Side-chain replacements in a nanobody directed at TFB5

The surface covered by the nanobody comprised a strand, adjoining loops and neighbouring helices of TFB5, a subunit of general transcription and DNA repair factor IIH from Eurotiomycetidae. All structures and binding effects were predicted by computation, and none was measured.

Target sequence: MPRAVRGVLIECDPSVKAIILKYDEERHDYIVEDLDDDRHLVIKESQLQNLKARLGKELDDKVMQPDESESE

Starting nanobody sequence: QVQLVESVGGLVQPGDSLRLSCAASGPFSLIALVAWFRQVPGKEREFVSHINSDGRTKYADSVEGRFTISRDSAKRTVYLQMNTLAPEDTAAYYCAADILYIDDEDDDSGFDSWGQGTLVTVSS

Computed backbone of the complex, before any changes:
Amino acid sequence: MPRAVRGVLIECDPSVKAIILKYDEERHDYIVEDLDDDRHLVIKESQLQNLKARLGKELDDKVMQPDESESE
Amino acid sequence: QVQLVESVGGLVQPGDSLRLSCAASGPFSLIALVAWFRQVPGKEREFVSHINSDGRTKYADSVEGRFTISRDSAKRTVYLQMNTLAPEDTAAYYCAADILYIDDEDDDSGFDSWGQGTLVTVSS
């Protein structure tokens, strides 16, 4: 049996929360607790960086962004 | 990634006011937190203020009562109104944004997007 898992409370847009919930369905890797609202989750501290990276990639794929080469 | 563009700062006198703006490109509605930080040369960057998507605000003790952070979602902009400026407020001011808000996060390690910085000088 696992011991207590360190969690971090996050707040985000409801559409971002929905994406995180979808990610967690696969292996239950991310979420310690889903608060009964549309904006908050408790995320495993050890997974926070992985979650941010995965979210960043997905949102970049869906949103047009200026190119980093702008600084040339 | 969201790009942030800060307004031009300025040179002002003690007691003056100045308003900084931080305009975001991209999906402003996904931003959970916008913060202002400042840095005096030779010192660590310090927290000034933040505002979340609900309009909840936080201020460093050194600026509370003098500075006001606000947001205008229609203009995709966050403002920092700085009143009663003093020489100790002289710094480069940076805005930063994050799609996740973490209530305990007052340091700059969690922010993905940063503005270029704008200099505010309050003469002594």
């Amino acid at each position: 049996m696992p011991r207590a898992v360190r969690g971090v409370l996050i707040e985000c847009d409801p559409s971002v929360k929905a994406i995180i919930l979808k990610y967690d369905e696969e292996r239950h890797d991310y979420i310690v607790e889903d608060l009964d609202d549309d904006r908050h989750l408790v995320i495993k501290e050890s997974q926070l960086q992985n979650l941010k990276a995965r979210l960043g990639k997905e949102l970049d794929d869906k949103v047009m962004q200026p190119d980093e080469s702008e600084s040339e | 990634q969201v790009q942030l563009v800060e307004s031009v700062g300025g040179l002002v006198q003690p007691g003056d006011s100045l308003r900084l703006s931080c305009a975001a490109s991209g999906p402003f509605s996904l931003i959970a937190l916008v913060a202002w930080f400042r840095q005096v040369p030779g010192k660590e960057r310090e927290f000034v203020s933040h505002i979340n998507s609900d309009g909840r605000t936080k201020y460093a003790d050194s600026v509370e009562g003098r500075f006001t952070i606000s947001r205008d979602s229609a203009k995709r902009t966050v403002y920092l109104q700085m009143n009663t400026l003093a020489p100790e407020d002289t710094a480069a001011y940076y805005c930063a944004a994050d799609i996740l808000y973490i209530d305990d996060e007052d340091d700059d390690s969690g922010f993905d997007s940063w503005g270029q910085g704008t200099l505010v000088t309050v003469s002594s």

Residues were numbered sequentially along each chain, not by an antibody scheme, and belong to the binder unless labelled as the target's. Each round modified the template, the best design up to that point.

In round 1, predicted binding deteriorated with asparagine in place of Leu100 and leucine in place of Gly110, both in CDR3. Leu100 had rested against target Ile10, Lys52 and Leu55, and the Gly110 backbone had hydrogen-bonded to target Lys52. The variant could not be placed reliably, perhaps because a polar amide suited this largely nonpolar patch poorly.

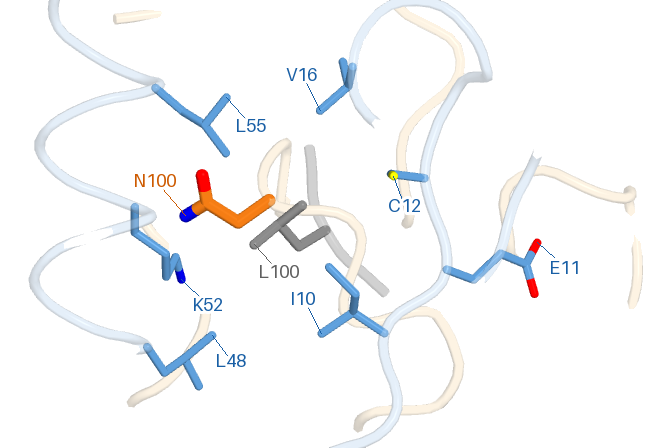
Asparagine (orange) in place of Leu100 (gray), overlaid on the template pose, with target residues including Ile10, Lys52 and Leu55 in blue. Each close-up shows one of several predicted models, with close polar atoms joined by dashes; the text follows the consensus of the predictions, so the two can differ.

In round 2, threonine in place of Gly26, phenylalanine in place of Leu30, asparagine in place of Ala32 and histidine in place of Arg56 likely made a much looser binder. In CDR1, Leu30 had contacted target Asp13, Ala32 had grazed target Glu11 and Cys12, and Gly26 had lacked a stable partner. No dependable pose emerged, but losing the salt bridge from Arg56 in CDR2 to target Glu11 may have contributed.

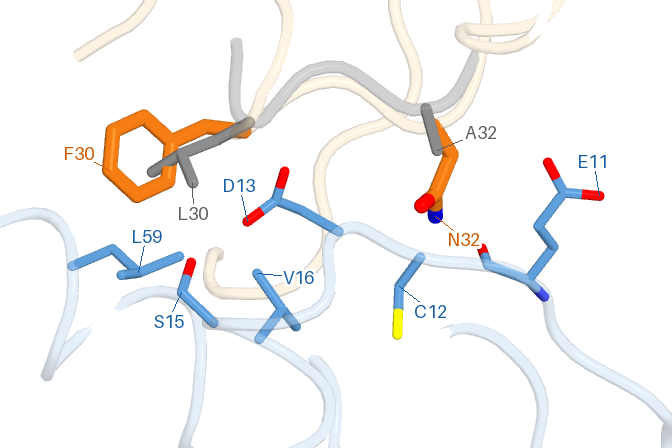
Phenylalanine in place of Leu30 and asparagine in place of Ala32, overlaid on the template pose near target Glu11, Cys12 and Asp13.

Round 3 introduced glutamate in place of Asp54 and phenylalanine in place of Tyr101, with no net effect on predicted binding. The longer acid formed a salt bridge with target Arg39 but stayed near the like-charged target Glu11, which lost its bridge to Arg56. Phe101 preserved the backbone hydrogen bond and packing with target Glu11, suggesting that the tyrosine hydroxyl was dispensable. Neither replacement was retained.

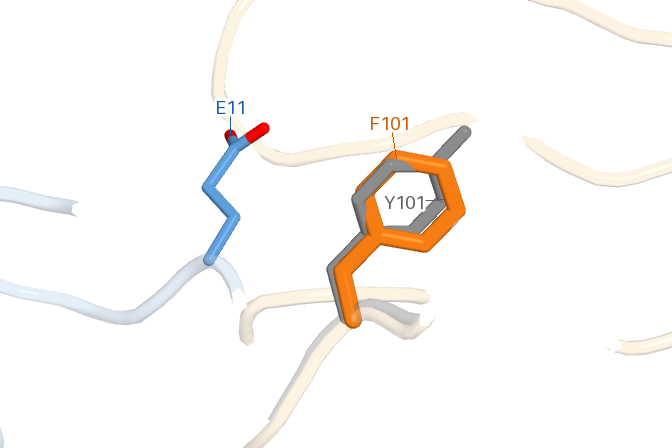
Phenylalanine in place of Tyr101, beside target Glu11.

In round 4, modelled binding weakened with threonine in place of Pro27, leucine in place of Asp54 and tyrosine in place of Leu100. Pro27 had lain against target Val63. The new pose was uncertain, but a bulky ring at position 100 may have outweighed any relief from removing the acid near target Glu11.

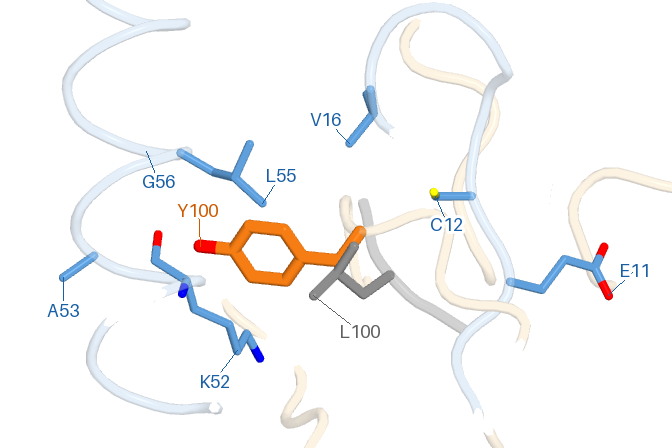
Tyrosine in place of Leu100, overlaid on the template pose near target Val16, Lys52 and Leu55.

In round 5, lysine in place of both Arg56 and Asp98, with isoleucine in place of Gly110, likely loosened binding. Asp98 had formed a salt bridge with target Lys52, the residue also held by the Gly110 backbone. Reversing the charge plausibly turned attraction into repulsion, although no reliable pose was available to show this.

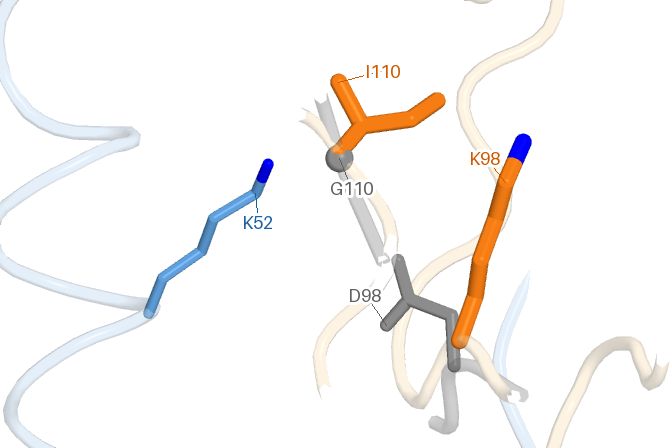
Isoleucine in place of Gly110 and lysine in place of Asp98, with target Lys52.

Round 6 put glutamine in place of Ser53 and valine in place of Asp103, and a large enhancement of predicted binding followed. In CDR2, Gln53 kept the serine's hydrogen bond to target Arg39 and added hydrogen bonding and packing with target Asp13. In CDR3, Asp103 had only brushed target Leu9, whereas Val103 paired with its backbone and lay against target Leu9 and Ile10. Glutamine's reach and valine's preference for strands could both have helped. Leu30 also gained contact with target Val16, while Ile102 left target Val8. This variant became the template.

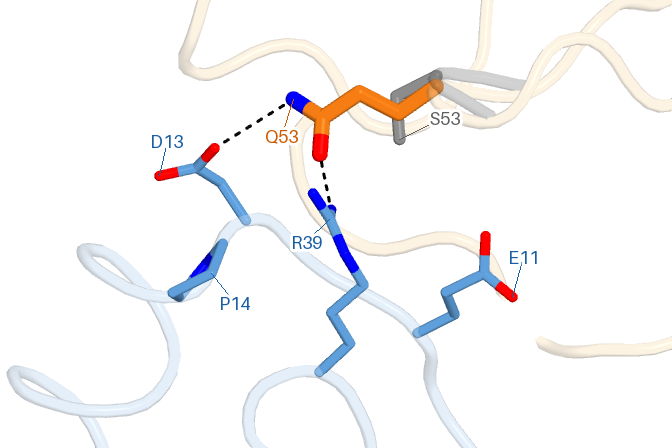
Glutamine in place of Ser53, with target Glu11, Asp13, Pro14 and Arg39.

In round 7, computed binding deteriorated with histidine in place of Ala32, asparagine in place of Gln53, tyrosine in place of Arg56 and tryptophan in place of Tyr101. His32 added hydrogen bonds to target Glu11 and Asp13, and Trp101 kept the tyrosine's contacts. However, the shorter Asn53 no longer reached target Arg39, the salt bridge to target Glu11 disappeared, and Leu100 separated from target Cys12 and Leu55. These losses apparently outweighed the new bonds.

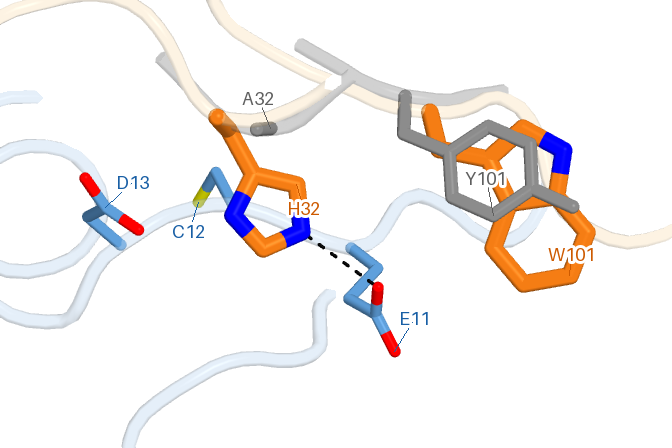
Histidine in place of Ala32 and tryptophan in place of Tyr101, with target Glu11, Cys12 and Asp13.

In round 8, leucine in place of Ile99 and serine in place of Asp107 likely made the binder neither tighter nor looser. Residue 99 shifted from target Leu55 to target Leu59, seemingly an even exchange of hydrophobic partners, and residue 107 had no lasting contact in either form. The template was unchanged.

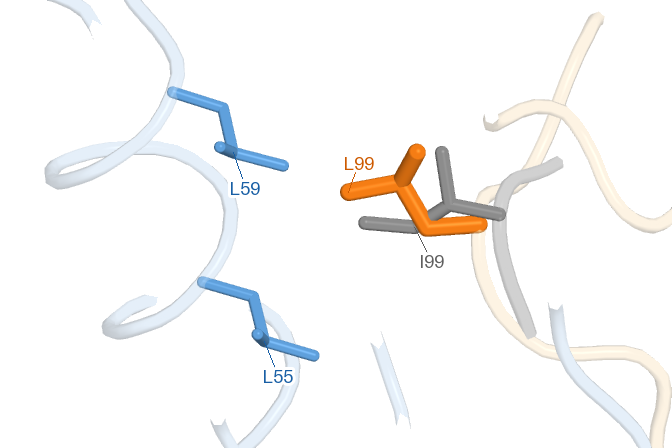
Leucine in place of Ile99, with target Leu55 and Leu59.

Round 9 introduced alanine in place of Ser29, arginine in place of Asp98 and threonine in place of Ile99, and severe impairment was predicted. Ser29 had only skimmed target Asp13. The pose was unresolved, but the likelier causes were a positive charge facing target Lys52 and a smaller, more polar neighbour for target Leu55.

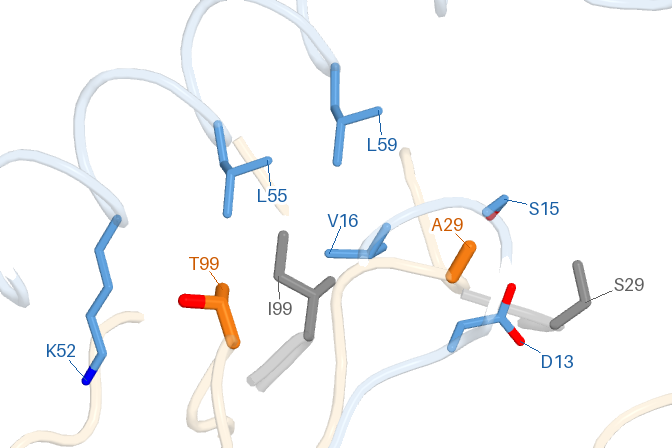
Threonine in place of Ile99 and alanine in place of Ser29, with target Asp13, Lys52 and Leu55.

In round 10, predicted binding fell sharply with asparagine in place of both Leu100 and Tyr101, lysine in place of Val103 and serine in place of Gly110. The first three positions had covered the target from Leu9 to Cys12, and Gly110 had bonded to target Lys52. No credible pose remained, consistent with this stretch of CDR3 needing nonpolar side chains.

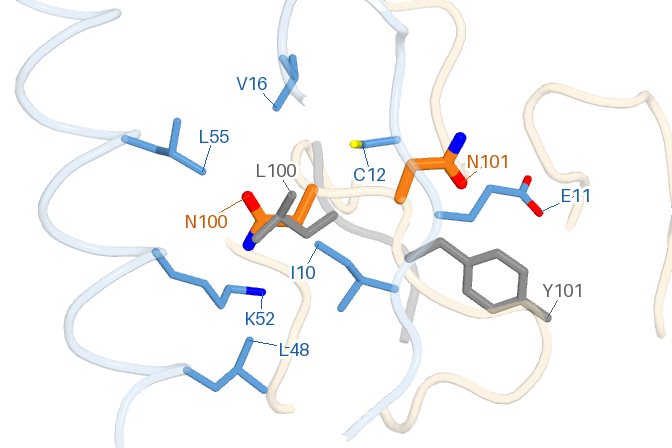
Asparagine in place of Leu100 and Tyr101, overlaid on the template pose near target Ile10, Glu11 and Leu55.

In round 11, methionine in place of Ile99 and lysine in place of Tyr101 likely gave a looser binder. Met99 kept target Leu55 and also reached target Leu59. Lys101 retained the backbone bond to target Glu11 but lost the packing and formed no salt bridge, and Asn52 lost its hydrogen bond to that glutamate. A ring may therefore have served better here than an opposite charge.

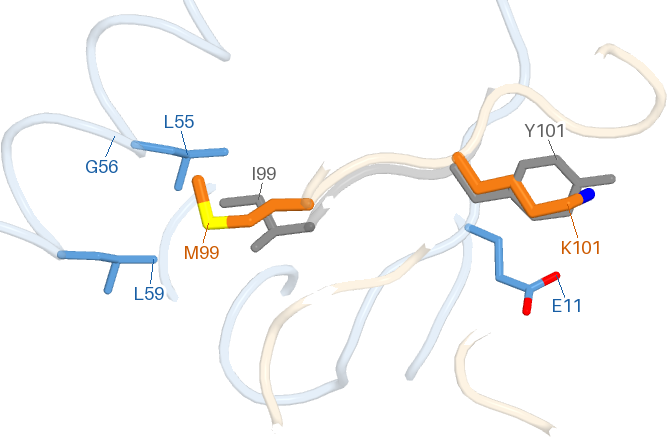
Methionine in place of Ile99 and lysine in place of Tyr101, with target Glu11, Leu55 and Leu59.

Round 12 put histidine in place of Leu30, tyrosine in place of Asp98 and tryptophan in place of Val103, which greatly impaired modelled binding. His30 kept target Leu59 but lost target Val16, and Tyr98 offered no substitute for the salt bridge. Trp103 stayed paired with target Leu9, yet both it and Leu100 lost target Ile10, and Ile99 moved off target Leu55, suggesting that CDR3 sat less snugly.

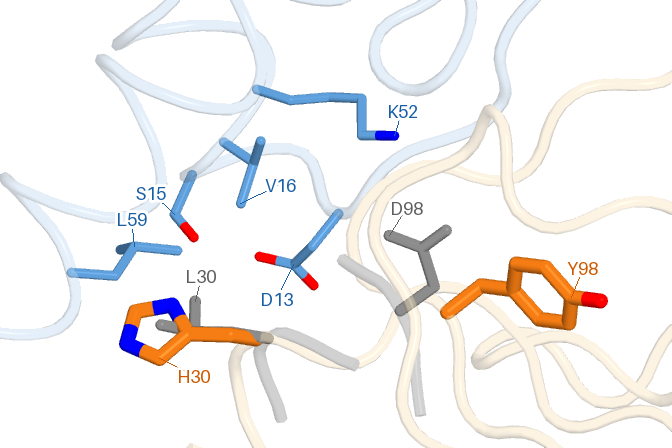
Histidine in place of Leu30 and tyrosine in place of Asp98, with target Val16, Lys52 and Leu59.

In round 13, computed binding deteriorated greatly with glutamine in place of Leu100 and leucine in place of Val103. The variant had no trustworthy pose. Burying an amide among target Ile10, Cys12 and Leu55 was probably costly, and leucine may have supported pairing with target Leu9 less well than the beta-branched valine.

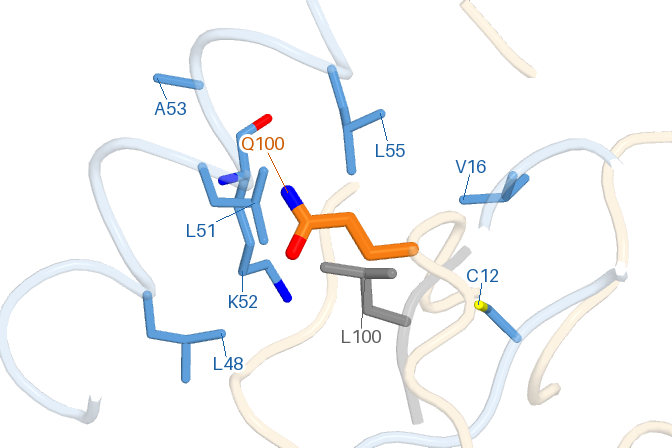
Glutamine in place of Leu100, overlaid on the template pose near target Cys12, Lys52 and Leu55.

In round 14, tyrosine in place of Asp98, methionine in place of Tyr101 and asparagine in place of Ile102 likely made binding far looser. These replacements removed the acid facing target Lys52, the ring against target Glu11 and a nonpolar partner of target Leu48. The new contacts could not be established, and any of these changes might have contributed.

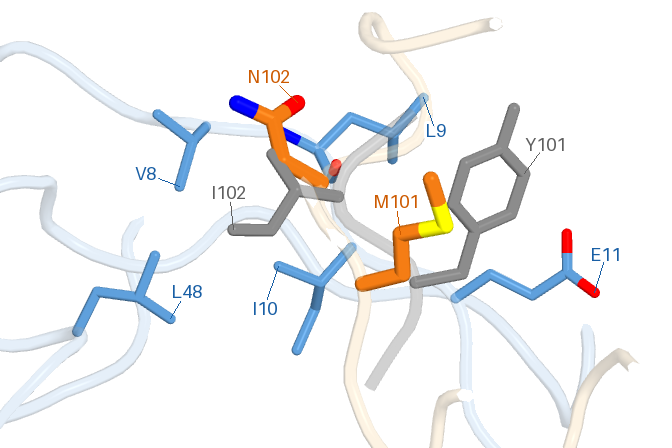
Methionine in place of Tyr101 and asparagine in place of Ile102, with target Val8, Glu11 and Leu48.

Round 15 introduced leucine in place of both Ala32 and Ile99, glycine in place of Asp98 and asparagine in place of Ile102, and a large impairment was predicted. Leu32 found no stable partner, Leu99 moved to target Val16 and Leu59, and Asn102 exchanged target Leu48 for target Val8. The bridge to target Lys52 vanished, as did the nonpolar contacts of Leu30 and the Gln53 bond to target Asp13, while Arg56 approached the like-charged target Arg39. Such scattered changes suggested that the whole interface had shifted.

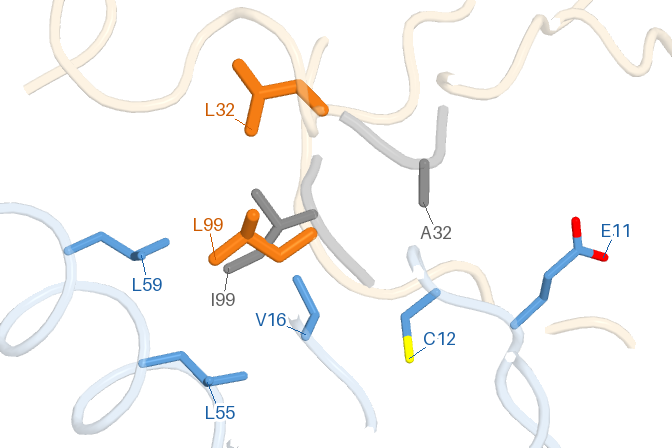
Leucine in place of Ile99 and Ala32, with target Glu11, Val16, Leu55 and Leu59.

In round 16, predicted binding improved with isoleucine in place of Leu100, valine in place of Asp106, serine in place of Asp107 and tyrosine in place of Phe111. Ile100 kept target Ile10 and Leu55 but gave up target Cys12 and Lys52, and the other positions made no persistent contact before or after. The contacts did not explain the gain, although beta branching may have steadied CDR3. All four replacements were carried forward.

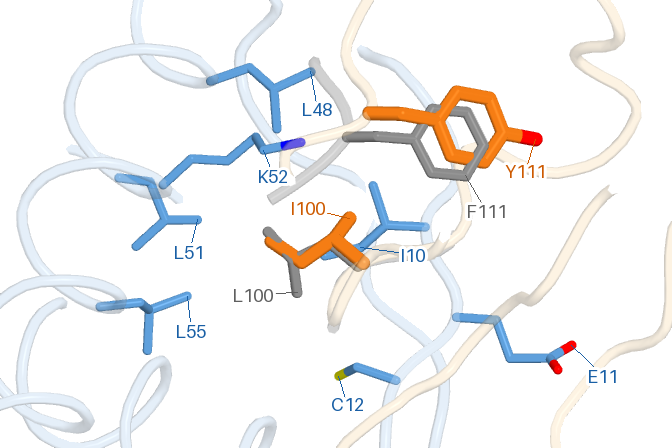
Isoleucine in place of Leu100 and tyrosine in place of Phe111, with target Ile10, Lys52 and Leu55.

In round 17, alanine in place of Ser29, isoleucine in place of Leu33 and valine in place of Ile102 likely made a tighter binder. Residue 29 still grazed target Asp13, residue 33 still had no steady partner, and Val102 traded packing against target Leu48 for glancing contacts there and along the target strand. Ile100 gained contact with target Lys52, so the benefit may have been indirect. The variant became the template.

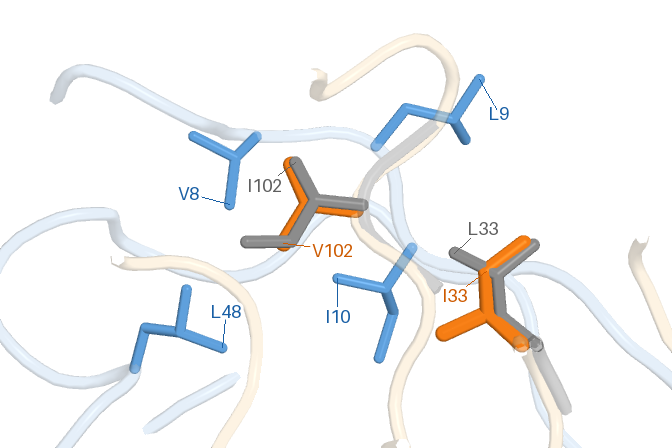
Valine in place of Ile102 and isoleucine in place of Leu33, with target Val8, Leu9, Ile10 and Leu48.

Round 18 put leucine in place of Ile99, glycine in place of Asp104 and glutamine in place of Gly110, with no net effect on computed binding. Leu99 still met target Leu55, residue 104 remained unengaged, and Ile100 additionally reached target Leu51. Gln110 kept the hydrogen bond to target Lys52, presumably because it came from the backbone. These replacements were not adopted.

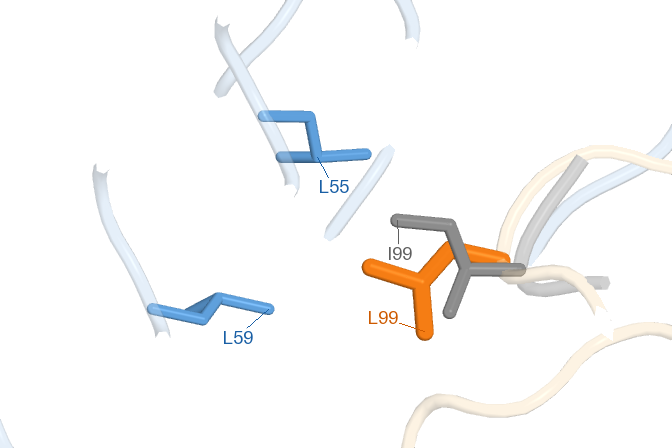
Leucine in place of Ile99, beside target Leu55 and Leu59.

The best design overall came from round 17 and was predicted to bind far better than the starting nanobody, with a confidently modelled interface. It carried Ala29, Ile33, Gln53, Ile100, Val102, Val103, Val106, Ser107 and Tyr111.

Final sequence: QVQLVESVGGLVQPGDSLRLSCAASGPFALIAIVAWFRQVPGKEREFVSHINQDGRTKYADSVEGRFTISRDSAKRTVYLQMNTLAPEDTAAYYCAADIIYVVDEVSDSGYDSWGQGTLVTVSS

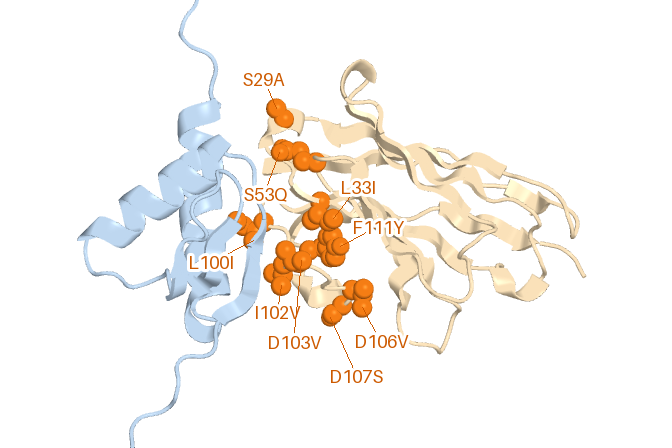
The final complex, with the target pale blue, the binder pale orange and side chains that differ from the start as orange spheres.

Taken together, the predictions favored a CDR3 that paired with the target strand through the backbones of positions 101 and 103, with an aromatic ring at 101 against target Glu11 and valine at 103 against target Leu9 and Ile10. They favored isoleucine or leucine at 99 and 100, facing the nonpolar patch around target Leu55, and aspartate at 98 to hold target Lys52 together with the backbone of residue 110. In CDR2, the preferred arrangement had Gln53 spanning target Asp13 and Arg39, with Asn52 and Arg56 engaging target Glu11, while Leu30 supplied packing from CDR1. Designs fared worse with an amide or tyrosine at 100, a nonaromatic residue at 101, a larger side chain at 103, asparagine at 102 or no acid at 98. Because every round combined replacements, each of these preferences remained an inference.